Biochemist: Which surface does this nanobody cover on its target, the malonate decarboxylase acyl carrier protein of Pseudomonas fluorescens?

The target is METLSFEFPAGQPGRGRALVGCVGSGDLEVLLEPGQPGKLSIQVQTSVNGSASRWQHLFERLFDGQTPPALLIDIHDFGATPGVVRLRLEQGFEEIGHD

The starting nanobody is EVQLVESGGGLVQPGRSLTLSCAASGFTVDEYSVGWYRQAPGKQRELVALIHKRIIAYADSVKGRFTISRDNAKNSIYLQMNSLRPEDTALYYCAKEVSRGSYSYGPAEFYWGQGTQVTVSS

This is the structural model for those sequences.
């Protein structure tokens, strides 16, 4: 189990909180909360050691060409594939975007 | 040829600061995941910080104390180390990921510098 912290440029803080996904093999749990202006902060607890650059590449592709809202994102990963990670993050962003 | 030359290591007292530098050649630092790993005696090499495009990663143990930065004009990366602790004592390696990156199984492969020693003690 490895704990990693990521930082990415962001806009204004997001509003609201969301919890998506589940703690199970091949899935992940994602908590999203409002963050400080200008910064998206992501903490990943993962069962896959040595994965920091792989997470970097996933986040780069996910946010390519975007300025996301400033959030605190906590991820608890149990070996999710890139597609599952993308799905759960998109679910979380969608939930925060609702009134 | 990929070359990574670290400098800036030394002996410092706990609570003090130190800046490491890595001069890179043979590639452009803004096109790859680049950063710092460290290895203490008897331990495996561990992540300190990586920077790729707009994403910065830190090991949890150094978050808030260490800051990685990149200077594209000098093709160099830096590690600002504040609030140093004895457990930060290690050989610090500059690292460049071999490929430009795709998500894949297994640990990423890196090119390594020779390392610069940081020792934190009274």
């Amino acid at each position: 189990m490895e704990t990693l912290s990521f930082e990415f440029p962001a806009g204004q803080p997001g509003r609201g909180r969301a919890l998506v996904g589940c703690v199970g093999s091949g899935d992940l749990e994602v908590l999203l909360e409002p963050g400080q202006p200008g910064k998206l902060s992501i903490q990943v607890q993962t069962s896959v050691n040595g994965s920091a650059s792989r997470w970097q590449h996933l986040f780069e592709r996910l946010f390519d060409g975007q300025t996301p809202p400033a959030l605190l994102i906590d991820i608890h990963d149990f070996g999710a594939t890139p597609g599952v990670v993308r799905l759960r993050l998109e679910q979380g962003f969608e939930e925060i975007g609702h009134d | 040829e990929v070359q990574l030359v670290e400098s800036g290591g030394g002996l410092v007292q706990p609570g003090r600061s130190l800046t490491l530098s890595c001069a890179a050649s043979g590639f452009t630092v803004d096109e790859y995941s680049v950063g710092w790993y460290r290895q203490a005696p008897g331990k495996q090499r561990e992540l300190v910080a990586l920077i790729h495009k707009r994403i910065i990663a830190y090991a949890d143990s150094v978050k808030g104390r260490f800051t990685i930065s990149r200077d594209n004009a000098k093709n160099s990366i830096y590690l600002q180390m504040n609030s140093l602790r004895p457990e930060d004592t290690a050989l610090y390696y500059c690292a460049k990921e071999v490929s430009r990156g795709s998500y894949s199984y297994g640990p990423a492969e890196f090119y390594w510098g020779q390392g610069t020693q940081v020792t934190v003690s009274s």

Structural biologist: It covers an exposed strand and the neighboring helix. With each chain numbered sequentially, not by an antibody scheme, CDR2 and the adjoining framework pair with the backbone of target T3, S5 and E7, while all three CDRs meet the helix around target Q56. Every structure here, and every gain, loss or tie, is computed rather than measured.

Biochemist: Is H52→Y with S102→V a gain or a loss for binding?

Structural biologist: A predicted gain, so this variant becomes the parent for further substitutions. Tyrosine lies against target Q56, H57 and E60, as histidine did, and binder position 102 still only grazes target H57. Binder K53 loses its salt bridge to target E60. The larger ring may cover the helix better, but neither substitution is tested alone.

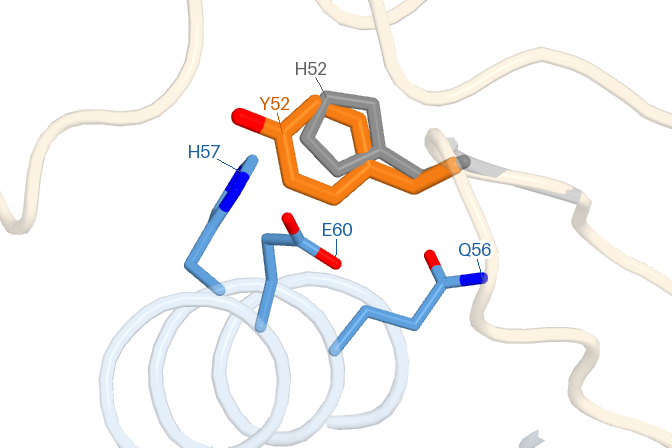
H52→Y beside target Q56, H57 and E60, with the old side chain gray, the new one orange and target residues blue. Throughout, dashed lines are the polar contacts of just the one model drawn; the discussion ignores those that don't recur across predictions.

Biochemist: Can A57→L with S104→W be regarded as beneficial?

Structural biologist: No, it is modelled as slightly detrimental. Leucine reaches target L4 and A52 but leaves Q56, and tryptophan covers target R54, W55, L58 and P82, where serine hardly engaged. However, binder L50 loses its contacts with target S53 and Q56, so the extra bulk may unsettle CDR2.

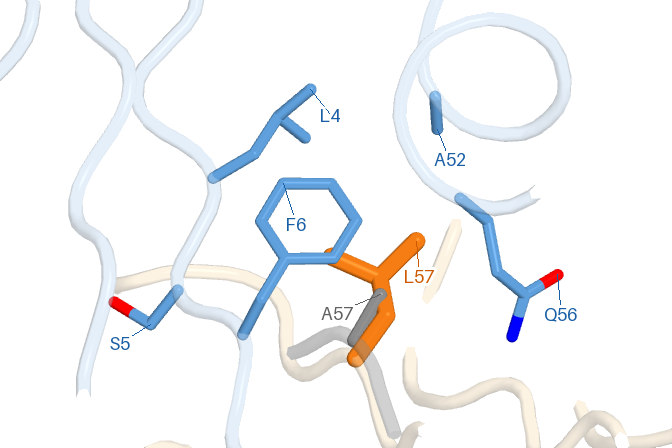
A57→L among target L4, F6, A52 and Q56.

Biochemist: Do I55→Q and E97→N make the association less stable?

Structural biologist: Yes, far less, by prediction. Binder I55 nestles against target F6, F8 and F59, and binder E97 hydrogen-bonds to target S53 and H57. The variant docks elsewhere, with its glutamine near target L87 and E90. A polar amide probably suits the aromatic patch poorly, though losing the carboxylate may also matter.

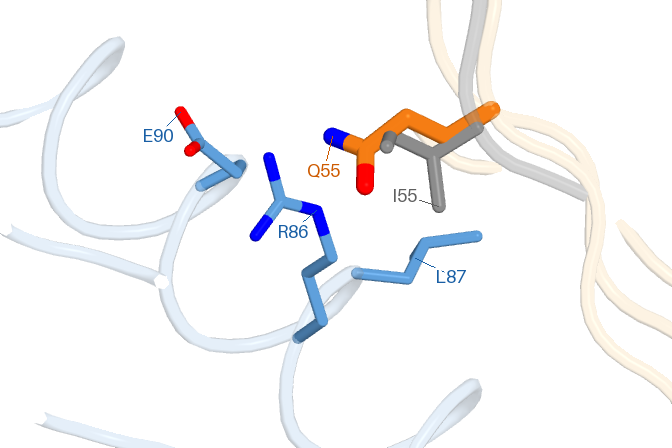
I55→Q near target R86, L87 and E90, with the old binder overlaid on the new pose.

Biochemist: Suppose Y103→F and S104→E are introduced. What happens?

Structural biologist: Little change is expected. The CDR3 ring shifts from target P82 to target R54, and the glutamate finds no lasting partner. The tyrosine hydroxyl seems dispensable.

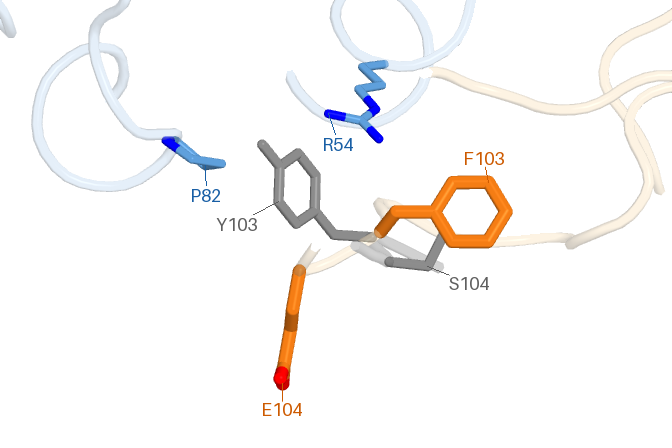
Y103→F and S104→E with target R54 and P82.

Biochemist: Are S33→Q, A59→Q and E97→S a gain or a loss?

Structural biologist: A large predicted loss, with no reliable placement of the binder. In the parent, S33 hydrogen-bonds to target Q56 and E97 to target S53 and H57, while binder A59 only brushes target T3. Changing the reach of the two helix-binding side chains is the likelier cause.

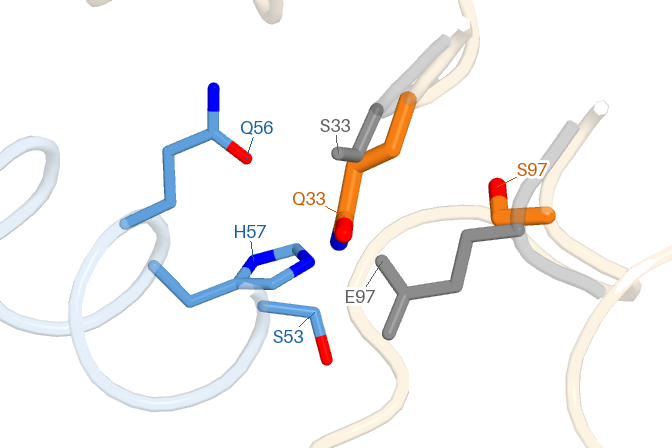
S33→Q and E97→S with target S53, Q56 and H57.

Biochemist: Is I55→V with I56→A beneficial?

Structural biologist: No, it is computed to be inconsequential. Valine keeps isoleucine's contacts, including the aromatic patch. Alanine keeps the bond to target E7, which runs between backbones and needs no long side chain.

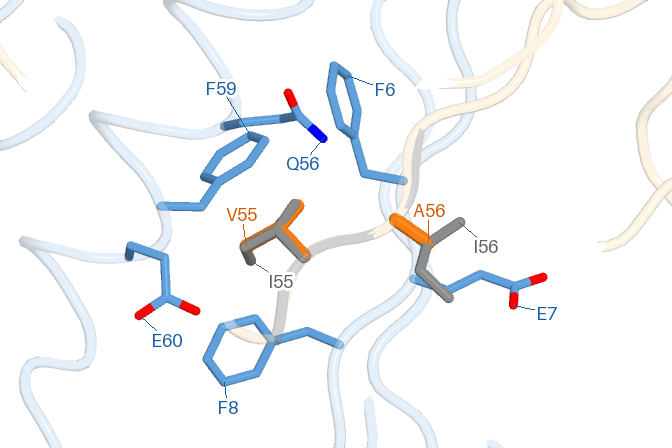
I55→V and I56→A with target F6, E7, F8 and F59.

Biochemist: Do R54→M and A59→S destabilize the complex?

Structural biologist: No, predicted stability is about the same. Methionine rests on target F8 and P9 like arginine, but gives up hydrogen bonds to the backbone of target F63 and Q66, suggesting those are optional. Serine, like alanine, scarcely meets target T3.

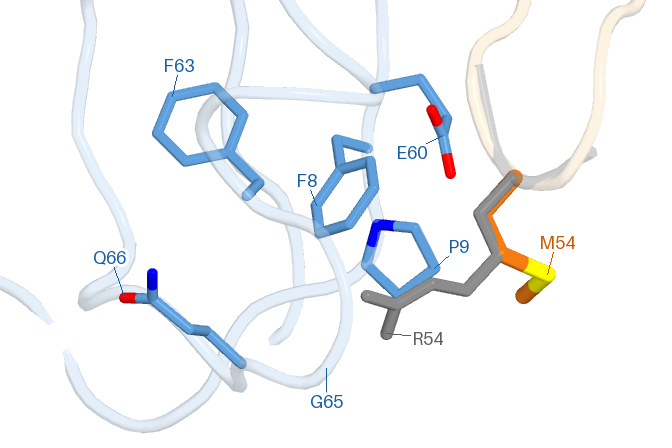
R54→M with target F8, P9, F63 and Q66.

Biochemist: What would happen with L50→V, R54→K and Y58→T?

Structural biologist: Binding is expected to weaken greatly. Valine lies against target Q56 instead of S53, and lysine stays on target F8 and P9 without arginine's hydrogen bonds. Threonine preserves the backbone pairing with target S5. These modest shifts don't explain so large a drop.

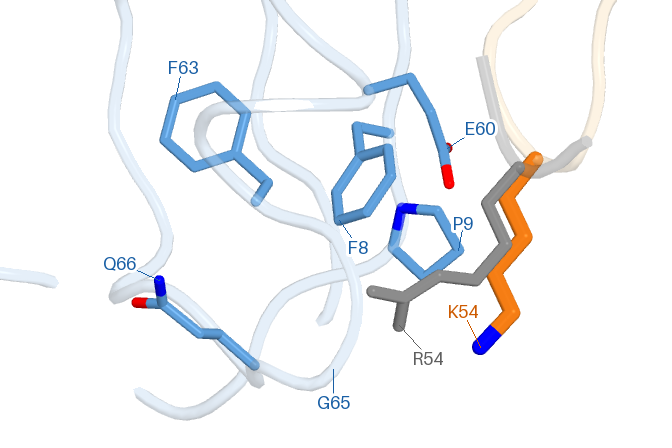
R54→K with target F8, P9, F63 and Q66.

Biochemist: Would you call R54→H, A57→H and Y103→D a gain or a loss?

Structural biologist: A heavy loss in the prediction. Binder H54 trades arginine's hydrogen bonds for bonds to target E60, binder H57 reaches target L4 and A52, and the aspartate lets go of target P82. Crowding beside the paired strands is possible, but the cause isn't isolated.

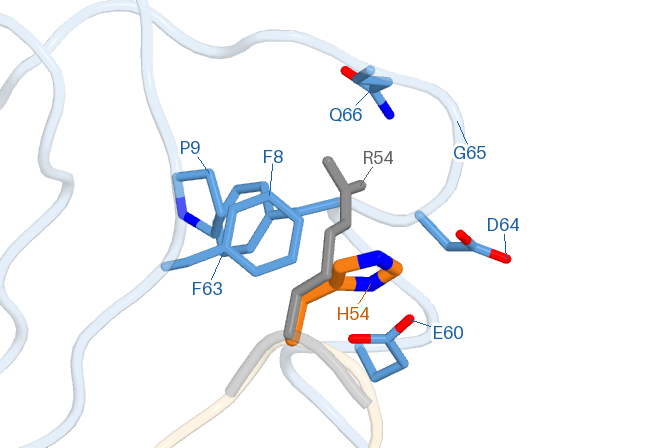
R54→H with target F8, P9, E60 and F63.

Biochemist: Can Y52→S, I55→E and S104→D help engage the target?

Structural biologist: No, they are modelled as severely detrimental. The binder relocates, with serine and glutamate against target L87, the glutamate near the like charge of target E90, and the aspartate unengaged. Removing a ring from the helix while offering a charge to the aromatic patch plausibly spoils the original fit.

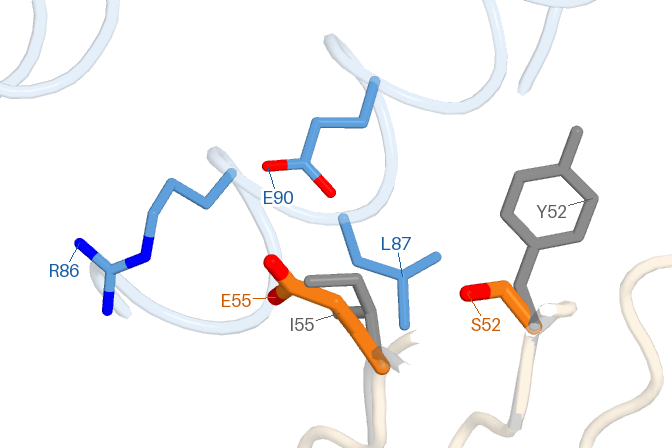
I55→E and Y52→S near target R86, L87 and E90, with the old binder overlaid on the new pose.

Biochemist: Do R54→A and A57→M loosen the association?

Structural biologist: Yes, it is predicted to be less stable. Alanine still touches target F8 and P9 but cannot make arginine's hydrogen bonds, and methionine exchanges target Q56 for L4. Binder D60 and K63 also stop packing against the target strand. Either substitution could be responsible.

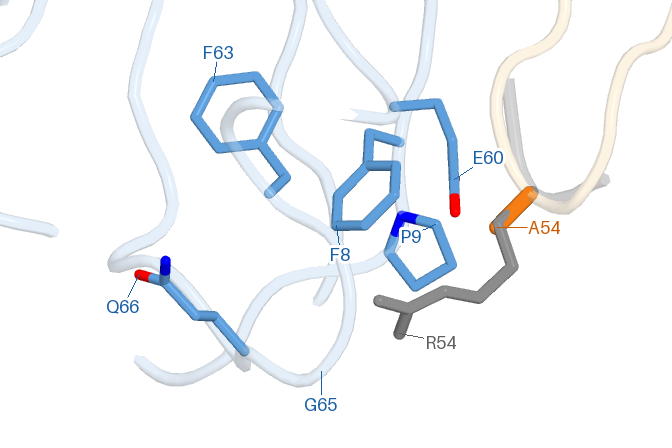
R54→A with target F8, P9, F63 and Q66.

Biochemist: Suppose the variant carries L50→H and F110→G.

Structural biologist: Predicted binding falls sharply. Histidine keeps the backbone bond to target Q56 but loses leucine's packing against target S53. Binder F110 only skims that serine, so any harm from glycine may come through a floppier CDR3.

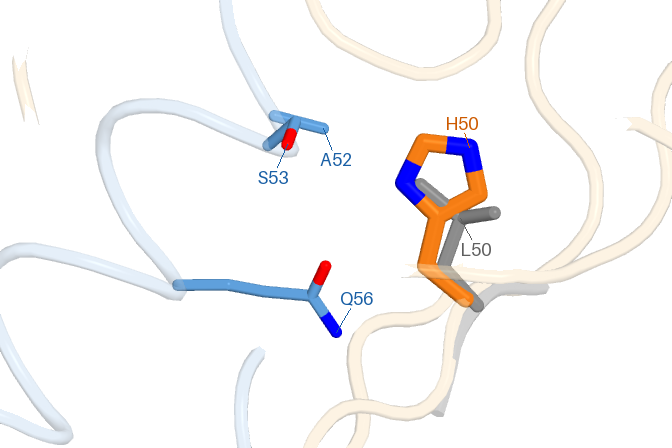
L50→H with target A52, S53 and Q56.

Biochemist: Is Y52→T with P107→W a gain or a loss?

Structural biologist: A large computed loss, without a trustworthy docking arrangement. Threonine removes the ring that covers target Q56, H57 and E60. Binder P107 has no persistent target contact, but its rigidity may shape CDR3.

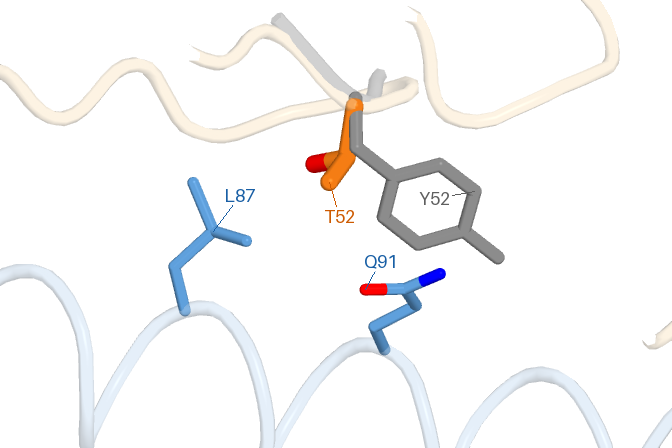
Y52→T with target L87 and Q91, the old binder superimposed on the new pose.

Biochemist: Are Y52→A, K53→H and P107→W beneficial together?

Structural biologist: No, they are predicted to be strongly detrimental, and placement is again too uncertain to read contacts. Both Y52 and K53 of the parent lean on target E60. Since this variant and the previous one share P107→W, neither proves the tyrosine essential.

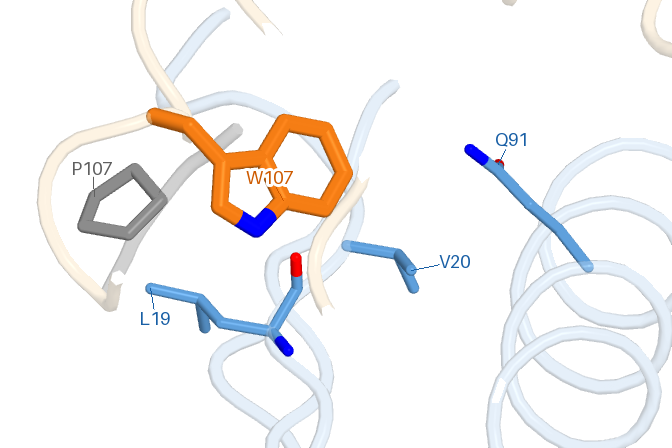
P107→W with target L19, V20 and Q91, the old binder superimposed on the new pose.

Biochemist: Do I56→L and G101→L make the complex less stable?

Structural biologist: No, modelled stability hardly moves. Binder L56 retains the backbone bond to target E7, and binder L101 only brushes target R54 and H57, adding little over glycine.

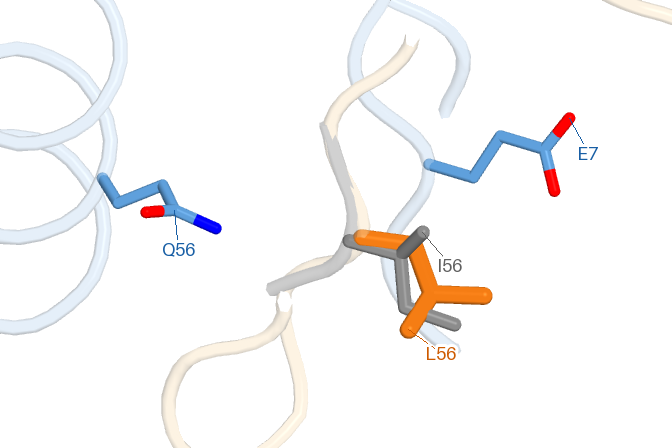
I56→L with target E7 and Q56.

Biochemist: What if I55→V is combined with I56→L?

Structural biologist: Binding is expected to improve, and this becomes the parent. Both positions keep their contacts, while hydrogen bonds appear from binder Y52, R54 and A108 to target H57, E60 and G50, respectively. Each substitution appears earlier in a neutral variant, so the pair may subtly reseat the binder.

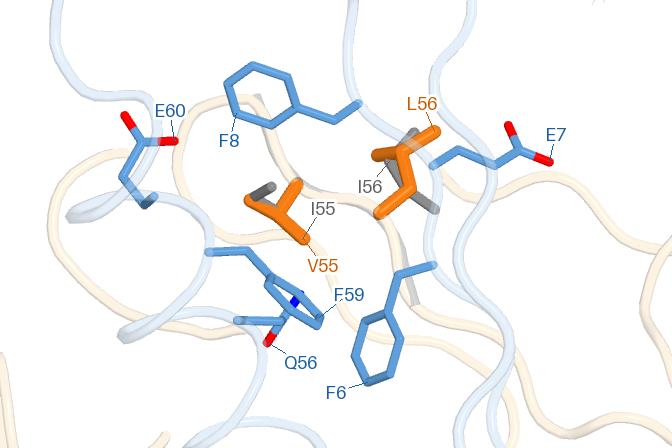
I55→V and I56→L with target F6, E7, F8 and F59.

Biochemist: Are G101→D, Y103→D and Y105→L a gain or a loss?

Structural biologist: A slight predicted gain, and all three are kept. Leucine fits against target R54, W55, L58 and P82, where tyrosine packed only against P82. That may offset binder D103 largely withdrawing from target R61 and P82. Binder D101 gains a backbone hydrogen bond with target R54, though no salt bridge appears.

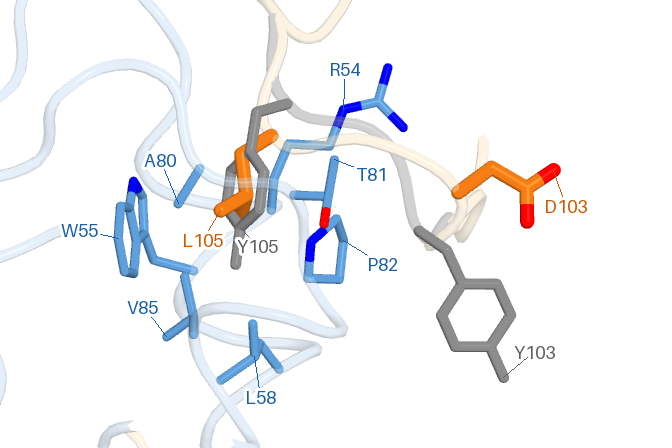
Y105→L and Y103→D with target R54, W55, L58 and P82.

Biochemist: Which design comes out best overall?

Structural biologist: That one, carrying H52→Y, I55→V, I56→L, G101→D, S102→V, Y103→D and Y105→L. It is predicted to be far better than the start, with a confidently modelled interface.

Its sequence is EVQLVESGGGLVQPGRSLTLSCAASGFTVDEYSVGWYRQAPGKQRELVALIYKRVLAYADSVKGRFTISRDNAKNSIYLQMNSLRPEDTALYYCAKEVSRDVDSLGPAEFYWGQGTQVTVSS

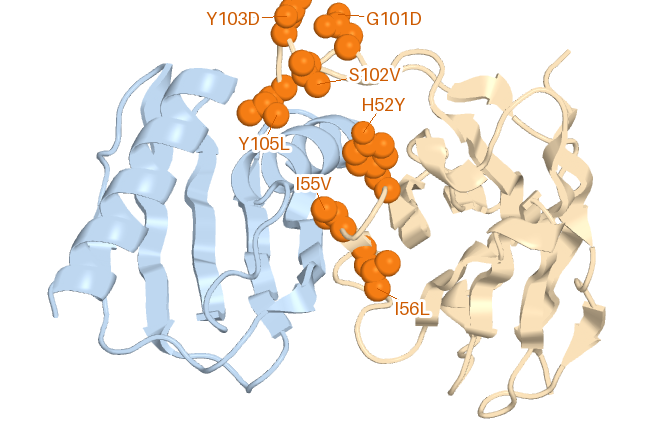
The final complex, with the target pale blue, the binder pale orange and side chains that differ from the start as orange spheres.

Biochemist: So what does this target want from a binder?

Structural biologist: The predictions favor backbone pairing between binder positions 56, 58 and 60 and the target strand, with a branched hydrophobic residue at 55 against target F6, F8 and F59. Along the helix, they favor binder L50, an aromatic ring at 52, and hydrogen bonds from S33 and E97. Binder position 54 accepts a long arginine or methionine over target F8 and P9. CDR3 is more tolerant from 101 to 105, where leucine at 105 appears to suit the patch around target W55 and L58.

They disfavor variants with a polar or charged residue at binder 55, a small one at 52, anything bulky at 57, or replacements for S33, L50, E97, P107 or F110. Because those substitutions all come in combinations, each individual warning remains an inference.